Engineer: What surface does this minibinder cover on its target, a pentapeptide repeat-containing protein from unclassified Okeania?

Target: MADKSIKSGTSKASNFVTGSVGGNVTASINKLPDSSEPNKPGIKEALTQLQKAIEADSNLTQKYKEKALKQLQSLAEAGKNPQGNQEIAEKAIIFLKGLFTGIPKTAKLIEQWEKLLPAIASFFGFEN

Starting binder: SRPTLRELLKRYADEFLRMVKQNPELLAAFEAEDDEDDEGISEDMETAYFAAKAYEKELAEEQS

A model of the two together, with the target as the first chain:
């Protein structure tokens, strides 16, 4: 009777991961309108800064970083029609607000979140 | 008037409490947090869970 041969892990440590979550977020944000006022960041710039802060954060697990980016993508897609997509935007904002509550207030992500949230909420018609 | 984010946070937190009343094991599932397993946990449930945690923290900070 032949035993099954155990194949030792032959996969290399090569990373051919495509950054599909981050790339999808970037693509969705880039479809949003640019700011029409040169001295005010628009929704595109606000969501871009938030994406960078989420990706650079060291407090979230990779699982929750990916979930945050998926919510950011939903927010960016909702931004194509902010008055028509308020329910989608509301859920994404509340998810992010809830998730970020466990992160230290000194984290760069929280500094950016607090800076950017008023403009994001106002864009979708919510009061901060 | 426009809803505030705090009012929305409370609405989602209350929804989580309703979900837990209907399924008491739900809270333990969230607190255990298995990296590979979100079975039976919807995006709406996760949003409500995090809203409940954030709302509790805001209330606690107001009382301190």
């Amino acid at each position: 009777m032949a035993d099954k041969s155990i194949k030792s892990g032959t996969s290399k440590a090569s990373n051919f991961v495509t950054g599909s979550v981050g790339g999808n977020v970037t693509a969705s944000i880039n479809k949003l309108p640019d700011s029409s006022e040169p001295n005010k960041p628009g929704i595109k710039e606000a969501l871009t800064q938030l994406q960078k802060a989420i990706e650079a954060d060291s407090n979230l697990t990779q699982k929750y970083k990916e979930k945050a980016l998926k919510q950011l993508q939903s927010l960016a897609e909702a931004g194509k029609n902010p008055q028509g997509n308020q329910e989608i935007a509301e859920k994404a904002i509340i998810f992010l607000k809830g998730l970020f509550t466990g992160i230290p207030k000194t984290a760069k992500l929280i500094e950016q979140w607090e800076k950017l949230l008023p403009a994001i909420a106002s864009f979708f018609g919510f009061e901060n | 008037s426009r809803p505030t984010l705090r009012e929305l946070l409370k609405r989602y937190a209350d929804e989580f409490l309703r979900m837990v009343k209907q399924n008491p094991e739900l809270l333990a599932a969230f607190e255990a947090e298995d990296d590979e397993d979100d079975e039976g946990i919807s995006e709406d449930m996760e949003t409500a869970y995090f809203a409940a945690k954030a709302y509790e923290k805001e209330l606690a900070e107001e009382q301190s």

Analyst: A mostly helical patch, with target Ile94 and Phe95 amid lysines and Glu90, plus a loop around target Glu127. All structures and outcomes here are computed, not measured.

Engineer: The starting binder is our reference until a step outranks it. Its first mutations are p.Pro3Arg, p.Thr4His and p.Thr47Ile. Pro3 makes a backbone hydrogen bond with target Glu127, which Thr4 grazes; Thr47 rests against target Ile94 and Phe95.

Analyst: The modelled interface deteriorates. Binder His4 reaches target Glu90 and Phe126, and binder Ile47 meets target Lys91. The binder shifts and loses its backbone bonds to target Glu127, possibly outweighing those gains.

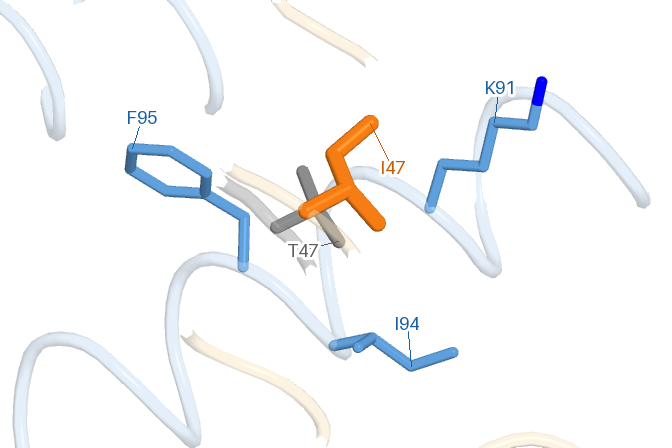
Binder p.Thr47Ile near target Lys91, Ile94 and Phe95, with the old side chain gray, the new orange and target residues blue. Each close-up shows one of several predicted models, with close polar atoms joined by dashes; the description keeps to bonds found in a majority of the models.

Engineer: What about p.Leu8Lys, p.Asp34Trp and p.Ala54Tyr? Leu8 contacts target Glu90, Ile94 and Phe126, Asp34's backbone bonds to target Lys63, and Ala54 meets target Thr101.

Analyst: They are predicted to be tolerated, without gain. In a shifted pose, binder Lys8 pairs with target Glu90, binder Trp34 keeps the backbone bond, and binder Tyr54 hydrogen-bonds to target Lys97. Polar gains may offset lost packing.

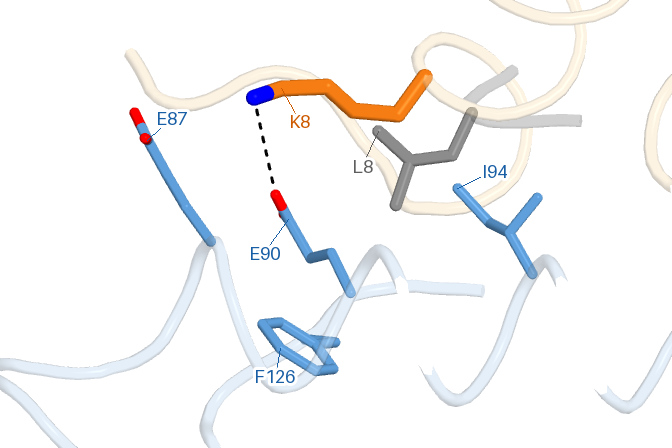
Binder p.Leu8Lys near target Glu90, Ile94 and Phe126.

Engineer: And p.Tyr12Ala with p.Glu33Gly? Tyr12 hydrogen-bonds to target Glu90 and lies against target Lys91 and Ile94; Glu33 has no stable partner.

Analyst: This ranks lower. Binder Ala12 only brushes target Ile94, and binder Gly33 target Lys63. Losing the ring's packing is the likelier cause.

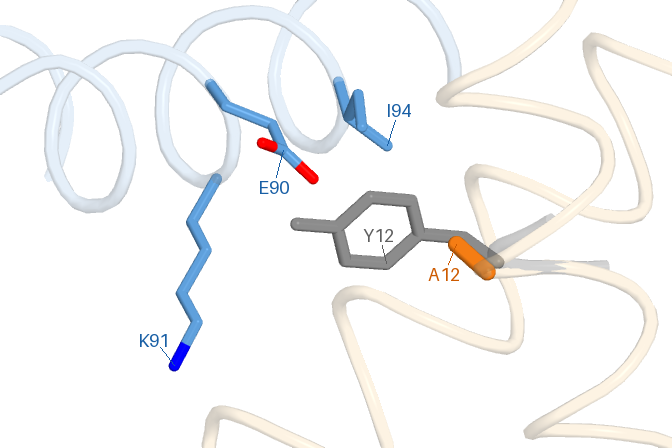
Binder p.Tyr12Ala beside target Glu90, Lys91 and Ile94.

Engineer: Next come p.Asp35Asn, p.Glu58Ile and p.Glu61Arg. Glu58 forms a salt bridge with target Lys97, while Asp35 and Glu61 graze target Lys63 and Lys105, respectively.

Analyst: The ranking hardly moves. Binder Asn35 stays marginal, and binder Ile58 and Arg61 make no lasting contact, suggesting that bridge is dispensable.

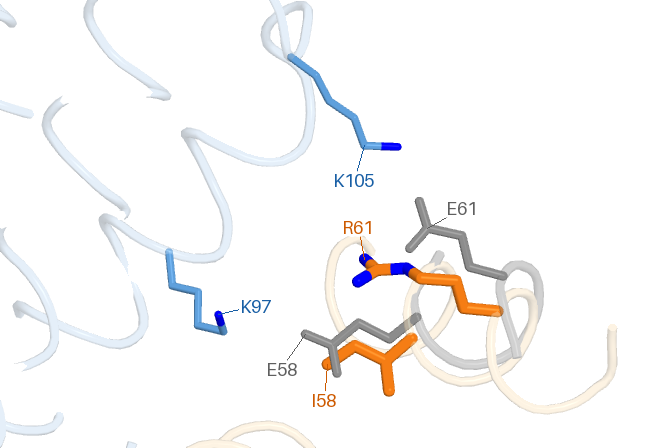
Binder p.Glu58Ile and p.Glu61Arg with target Lys97 and Lys105.

Engineer: Suppose p.Thr4Asn accompanies p.Leu8Lys, changing the light touch on target Glu127 and the packing against target Glu90, Ile94 and Phe126?

Analyst: The design ranks level with the reference. Binder Asn4 remains peripheral, and binder Lys8 again trades hydrophobic contacts for a salt bridge to target Glu90, apparently an even exchange.

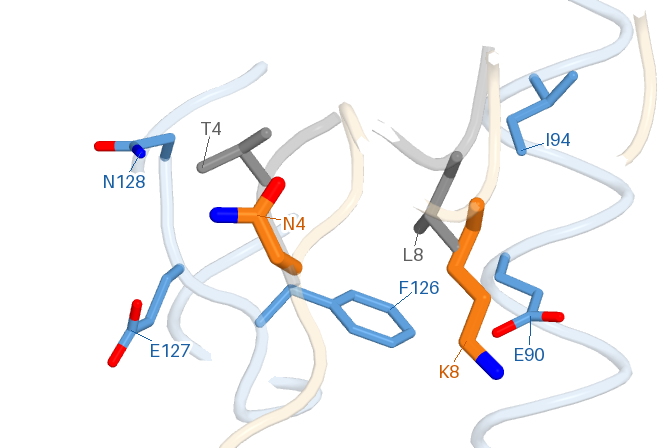
Binder p.Leu8Lys and p.Thr4Asn near target Glu90, Ile94, Phe126 and Glu127.

Engineer: How about p.Lys57Thr, p.Glu58Asp and p.Glu61Ile? Lys57 hydrogen-bonds to target Thr101's backbone, Glu58 pairs with target Lys97, and Glu61 skims target Lys105.

Analyst: That is computed to be unfavorable. Binder Asp58 keeps the bridge, but binder Thr57 touches target Thr101 without the bond. That loss may contribute, alongside reduced packing by binder Leu5 and Leu8.

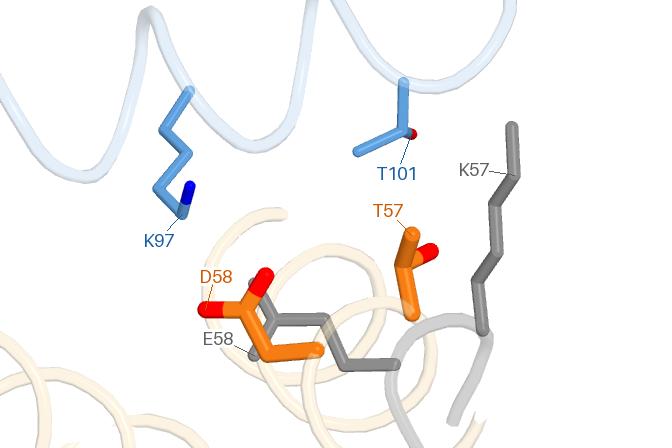
Binder p.Lys57Thr and p.Glu58Asp beside target Lys97 and Thr101.

Engineer: Consider p.Leu9Phe and p.Glu43Thr. Leu9 contacts target Ile94 and Lys97; Glu43 hydrogen-bonds to target Gln71.

Analyst: A weaker binder is expected. Binder Phe9 keeps both partners, but binder Thr43 loses the bond and binder Leu8 leaves target Ile94. Either threonine's short reach or the ring's bulk could be responsible.

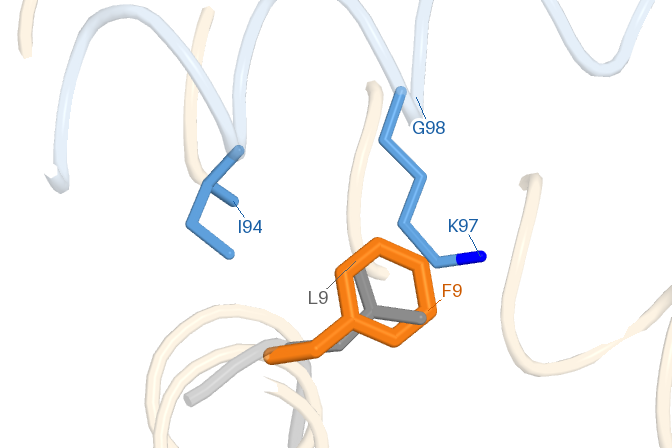
Binder p.Leu9Phe near target Ile94, Lys97 and Gly98.

Engineer: What if p.Leu8Tyr joins p.Thr47Ile? Both original residues touch target Ile94, among others.

Analyst: The pair ranks lower. Binder Tyr8 hydrogen-bonds to target Glu90, and binder Ile47 meets target Lys91 and Phe95. Neither retains target Ile94, a plausible cost.

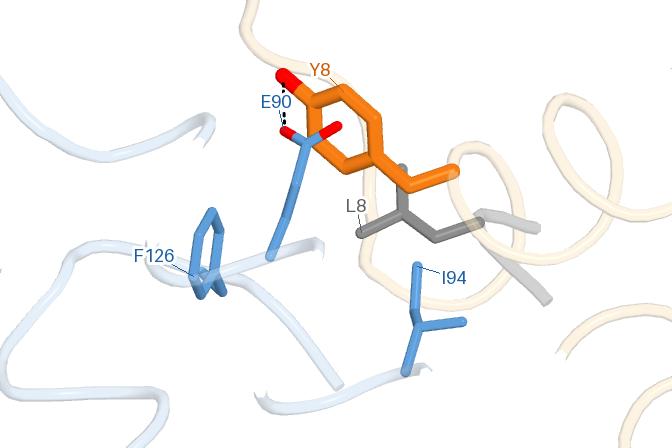
Binder p.Leu8Tyr with target Glu90, Ile94 and Phe126.

Engineer: Another step combines p.Leu5Lys, p.Asp35Glu and p.Lys57Tyr. Leu5 nestles against target Ile93, Leu117 and Asn128 and bonds backbone to backbone with target Glu127. Asp35 grazes target Lys63; Lys57 bonds to target Thr101.

Analyst: The modelled interface deteriorates sharply. The pose shifts and binder Lys5 merely brushes target Asn128, although binder Tyr57 bonds to target Lys105. Placing charge in a hydrophobic site is the likeliest problem, though it is not isolated.

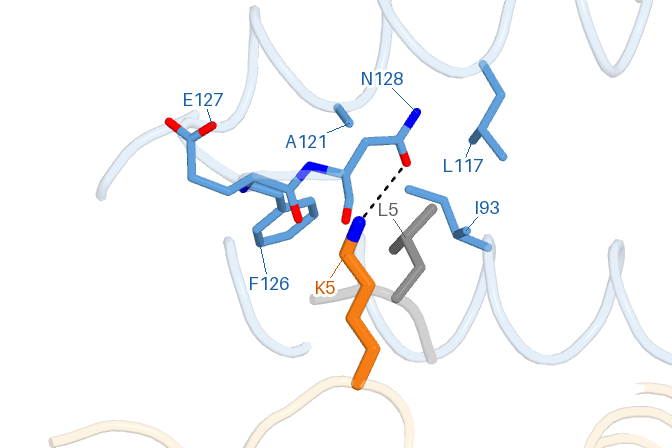
Binder p.Leu5Lys near target Ile93, Leu117, Glu127 and Asn128.

Engineer: And p.Arg2His with p.Tyr12Ala? Arg2 rests on target Gly125; Tyr12 spans target Glu90, Lys91 and Ile94.

Analyst: They are predicted to be damaging. Both new residues make only faint contacts. Both steps with alanine at binder position 12 rank lower, pointing toward the missing bulk.

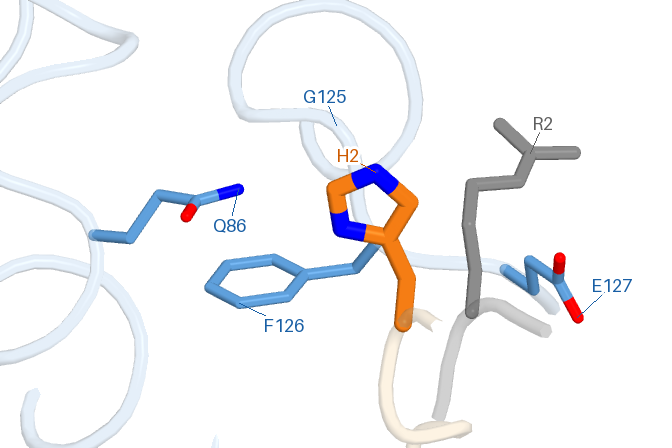
Binder p.Arg2His beside target Gln86, Gly125 and Glu127.

Engineer: Take p.Arg2Glu, p.Asp35Ala and p.Glu58Ile. The originals respectively touch target Gly125, graze target Lys63 and pair with target Lys97.

Analyst: The computed effect is neutral. Binder Glu2 contacts target Glu127, binder Ala35 stays marginal, and the lost bridge again seems expendable.

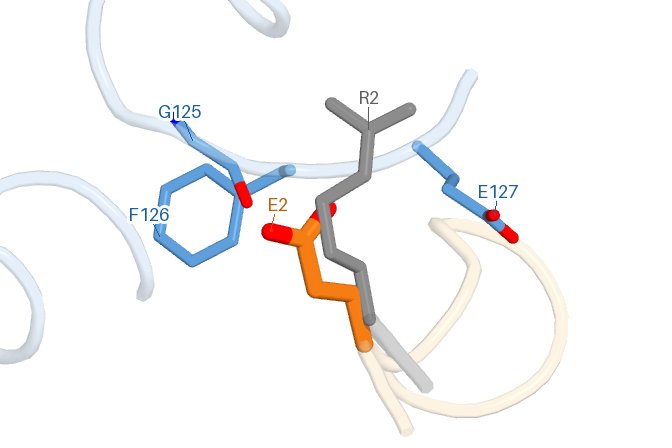
Binder p.Arg2Glu near target Gly125, Phe126 and Glu127.

Engineer: What of p.Tyr12Leu and p.Glu61Gln, replacing the ring bonded to target Glu90 and the glutamate skimming target Lys105?

Analyst: They are predicted to be tolerated, leaving the reference unchanged. Binder Leu12 holds target Ile94, which alanine scarcely reaches, so hydrophobic bulk may suffice. The pose also shifts, and binder Arg2 pairs with target Glu90, perhaps compensating.

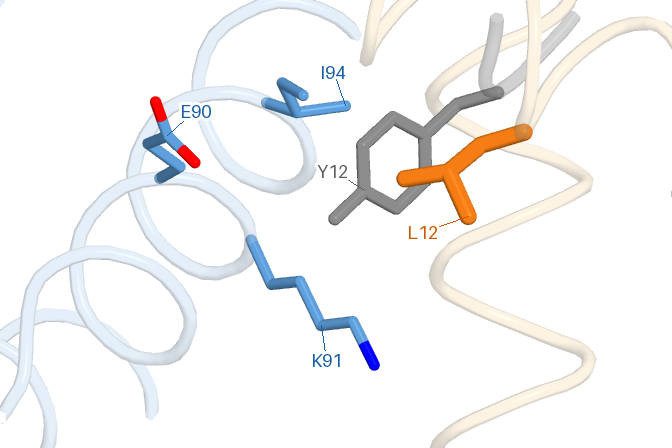
Binder p.Tyr12Leu with target Glu90, Lys91 and Ile94.

Engineer: How do p.Arg2Pro and p.Ala32Ser fare? Arg2 meets target Gly125; Ala32 has no stable partner.

Analyst: The modelled interface improves, and both mutations enter the reference. Binder Pro2 lies against target Glu127, while binder Ser32 stays unengaged. Proline may stiffen its loop, but the two effects are not separated.

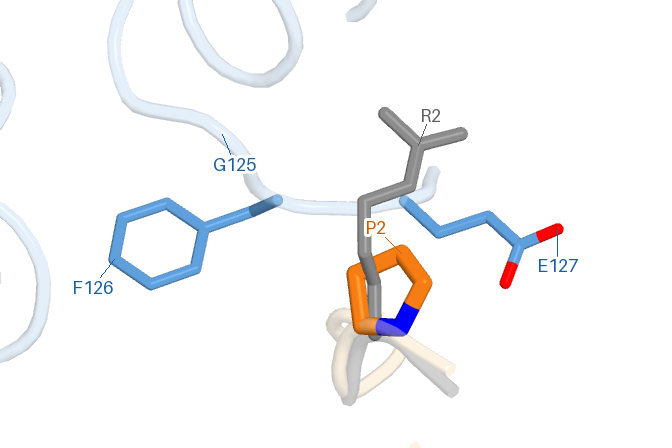
Binder p.Arg2Pro beside target Gly125, Phe126 and Glu127.

Engineer: From there, p.Asp34Tyr and p.Ala51Met? Asp34 now lacks a lasting contact, and Ala51 grazes target Ile94 and Gly98.

Analyst: This ranks far lower. The binder cannot be placed reliably, so contacts offer no explanation. Since binder position 34 tolerates tryptophan in an earlier step, crowding by methionine is a reasonable guess.

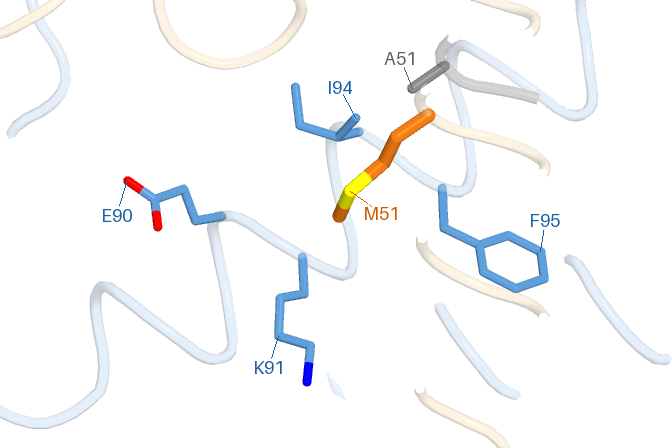
Binder p.Ala51Met with target Glu90, Lys91, Ile94 and Phe95.

Engineer: And p.Asp37Ala, p.Asp38Thr and p.Ala51Gly? Asp37 is unengaged, Asp38 forms a salt bridge with target Lys67, and Ala51 skims target Ile94 and Gly98.

Analyst: The combination is computed to be favorable and becomes the reference. Binder Thr38 hydrogen-bonds to target Lys63, binder Ala37 stays free, and binder Gly51 brushes target Ile94. The new bond, less crowded loop charge or extra room could each help.

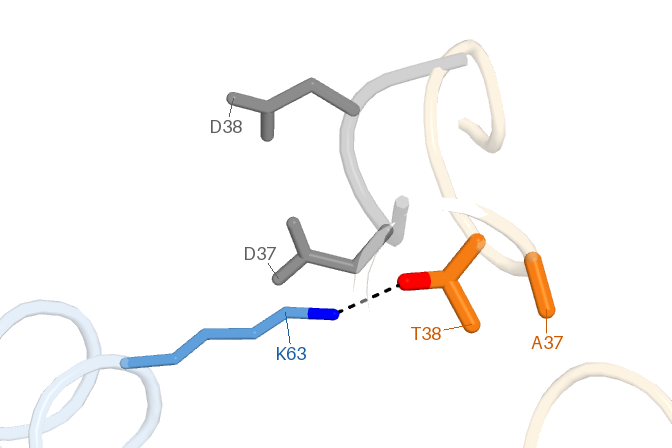
Binder p.Asp38Thr and p.Asp37Ala near target Lys63, with the old binder overlaid on the new pose.

Engineer: What about p.Glu46Asp and p.Lys57Gln? Glu46 pairs with target Lys67 and lies along it and target Phe95; Lys57 now simply rests against target Thr101.

Analyst: This is expected to be a weaker binder. Binder Asp46 keeps the bridge and touches target Phe95, and binder Gln57 retains target Thr101. The shorter acid loses packing against target Lys67, which may matter, as may removing the binder's lysine.

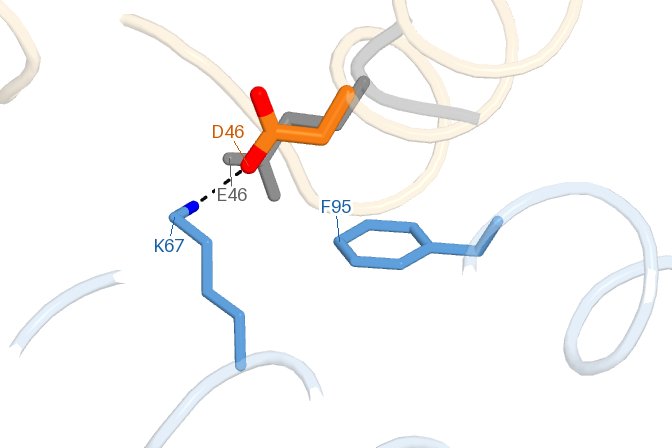
Binder p.Glu46Asp beside target Lys67 and Phe95.

Engineer: Which design comes out best?

Analyst: The one carrying p.Arg2Pro, p.Ala32Ser, p.Asp37Ala, p.Asp38Thr and p.Ala51Gly. It ranks higher than the start, with a confidently predicted interface.

Final binder: SPPTLRELLKRYADEFLRMVKQNPELLAAFESEDDEATEGISEDMETAYFGAKAYEKELAEEQS

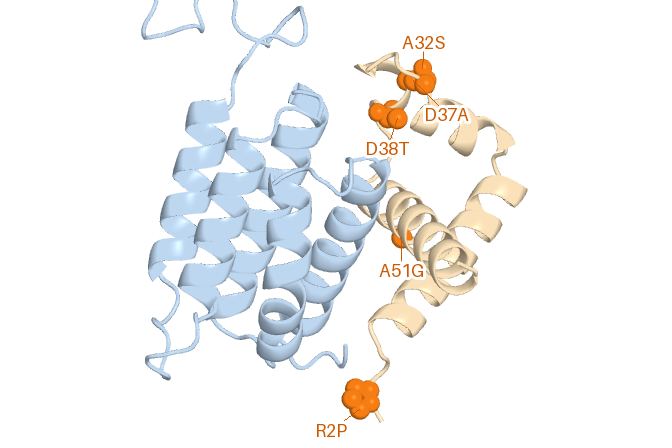
The final complex, with the target pale blue, the binder pale orange and side chains differing from the start as orange spheres.

Engineer: So what does this target want?

Analyst: The predictions favor a hydrophobic center: binder Leu5 by the target's loop, binder Leu9 and a bulky residue at 12 against target Ile94, and binder Phe50, never varied, against target Tyr64, Phe95, Gly98 and Leu99. Around it, binder Thr38, Glu43, Asp44 and Glu46 supply polar partners for target Lys63, Gln71, Lys91 and Lys67, respectively.

On the binder, they also favor proline at 2, threonine at 47, a tiny residue at 51 and lysine at 57, while tolerating lysine at 8 and isoleucine at 58. They argue against charge at 5, alanine at 12, bulk at 51 and shorter side chains at 43 or 46. Because every step combines mutations, each preference remains an inference.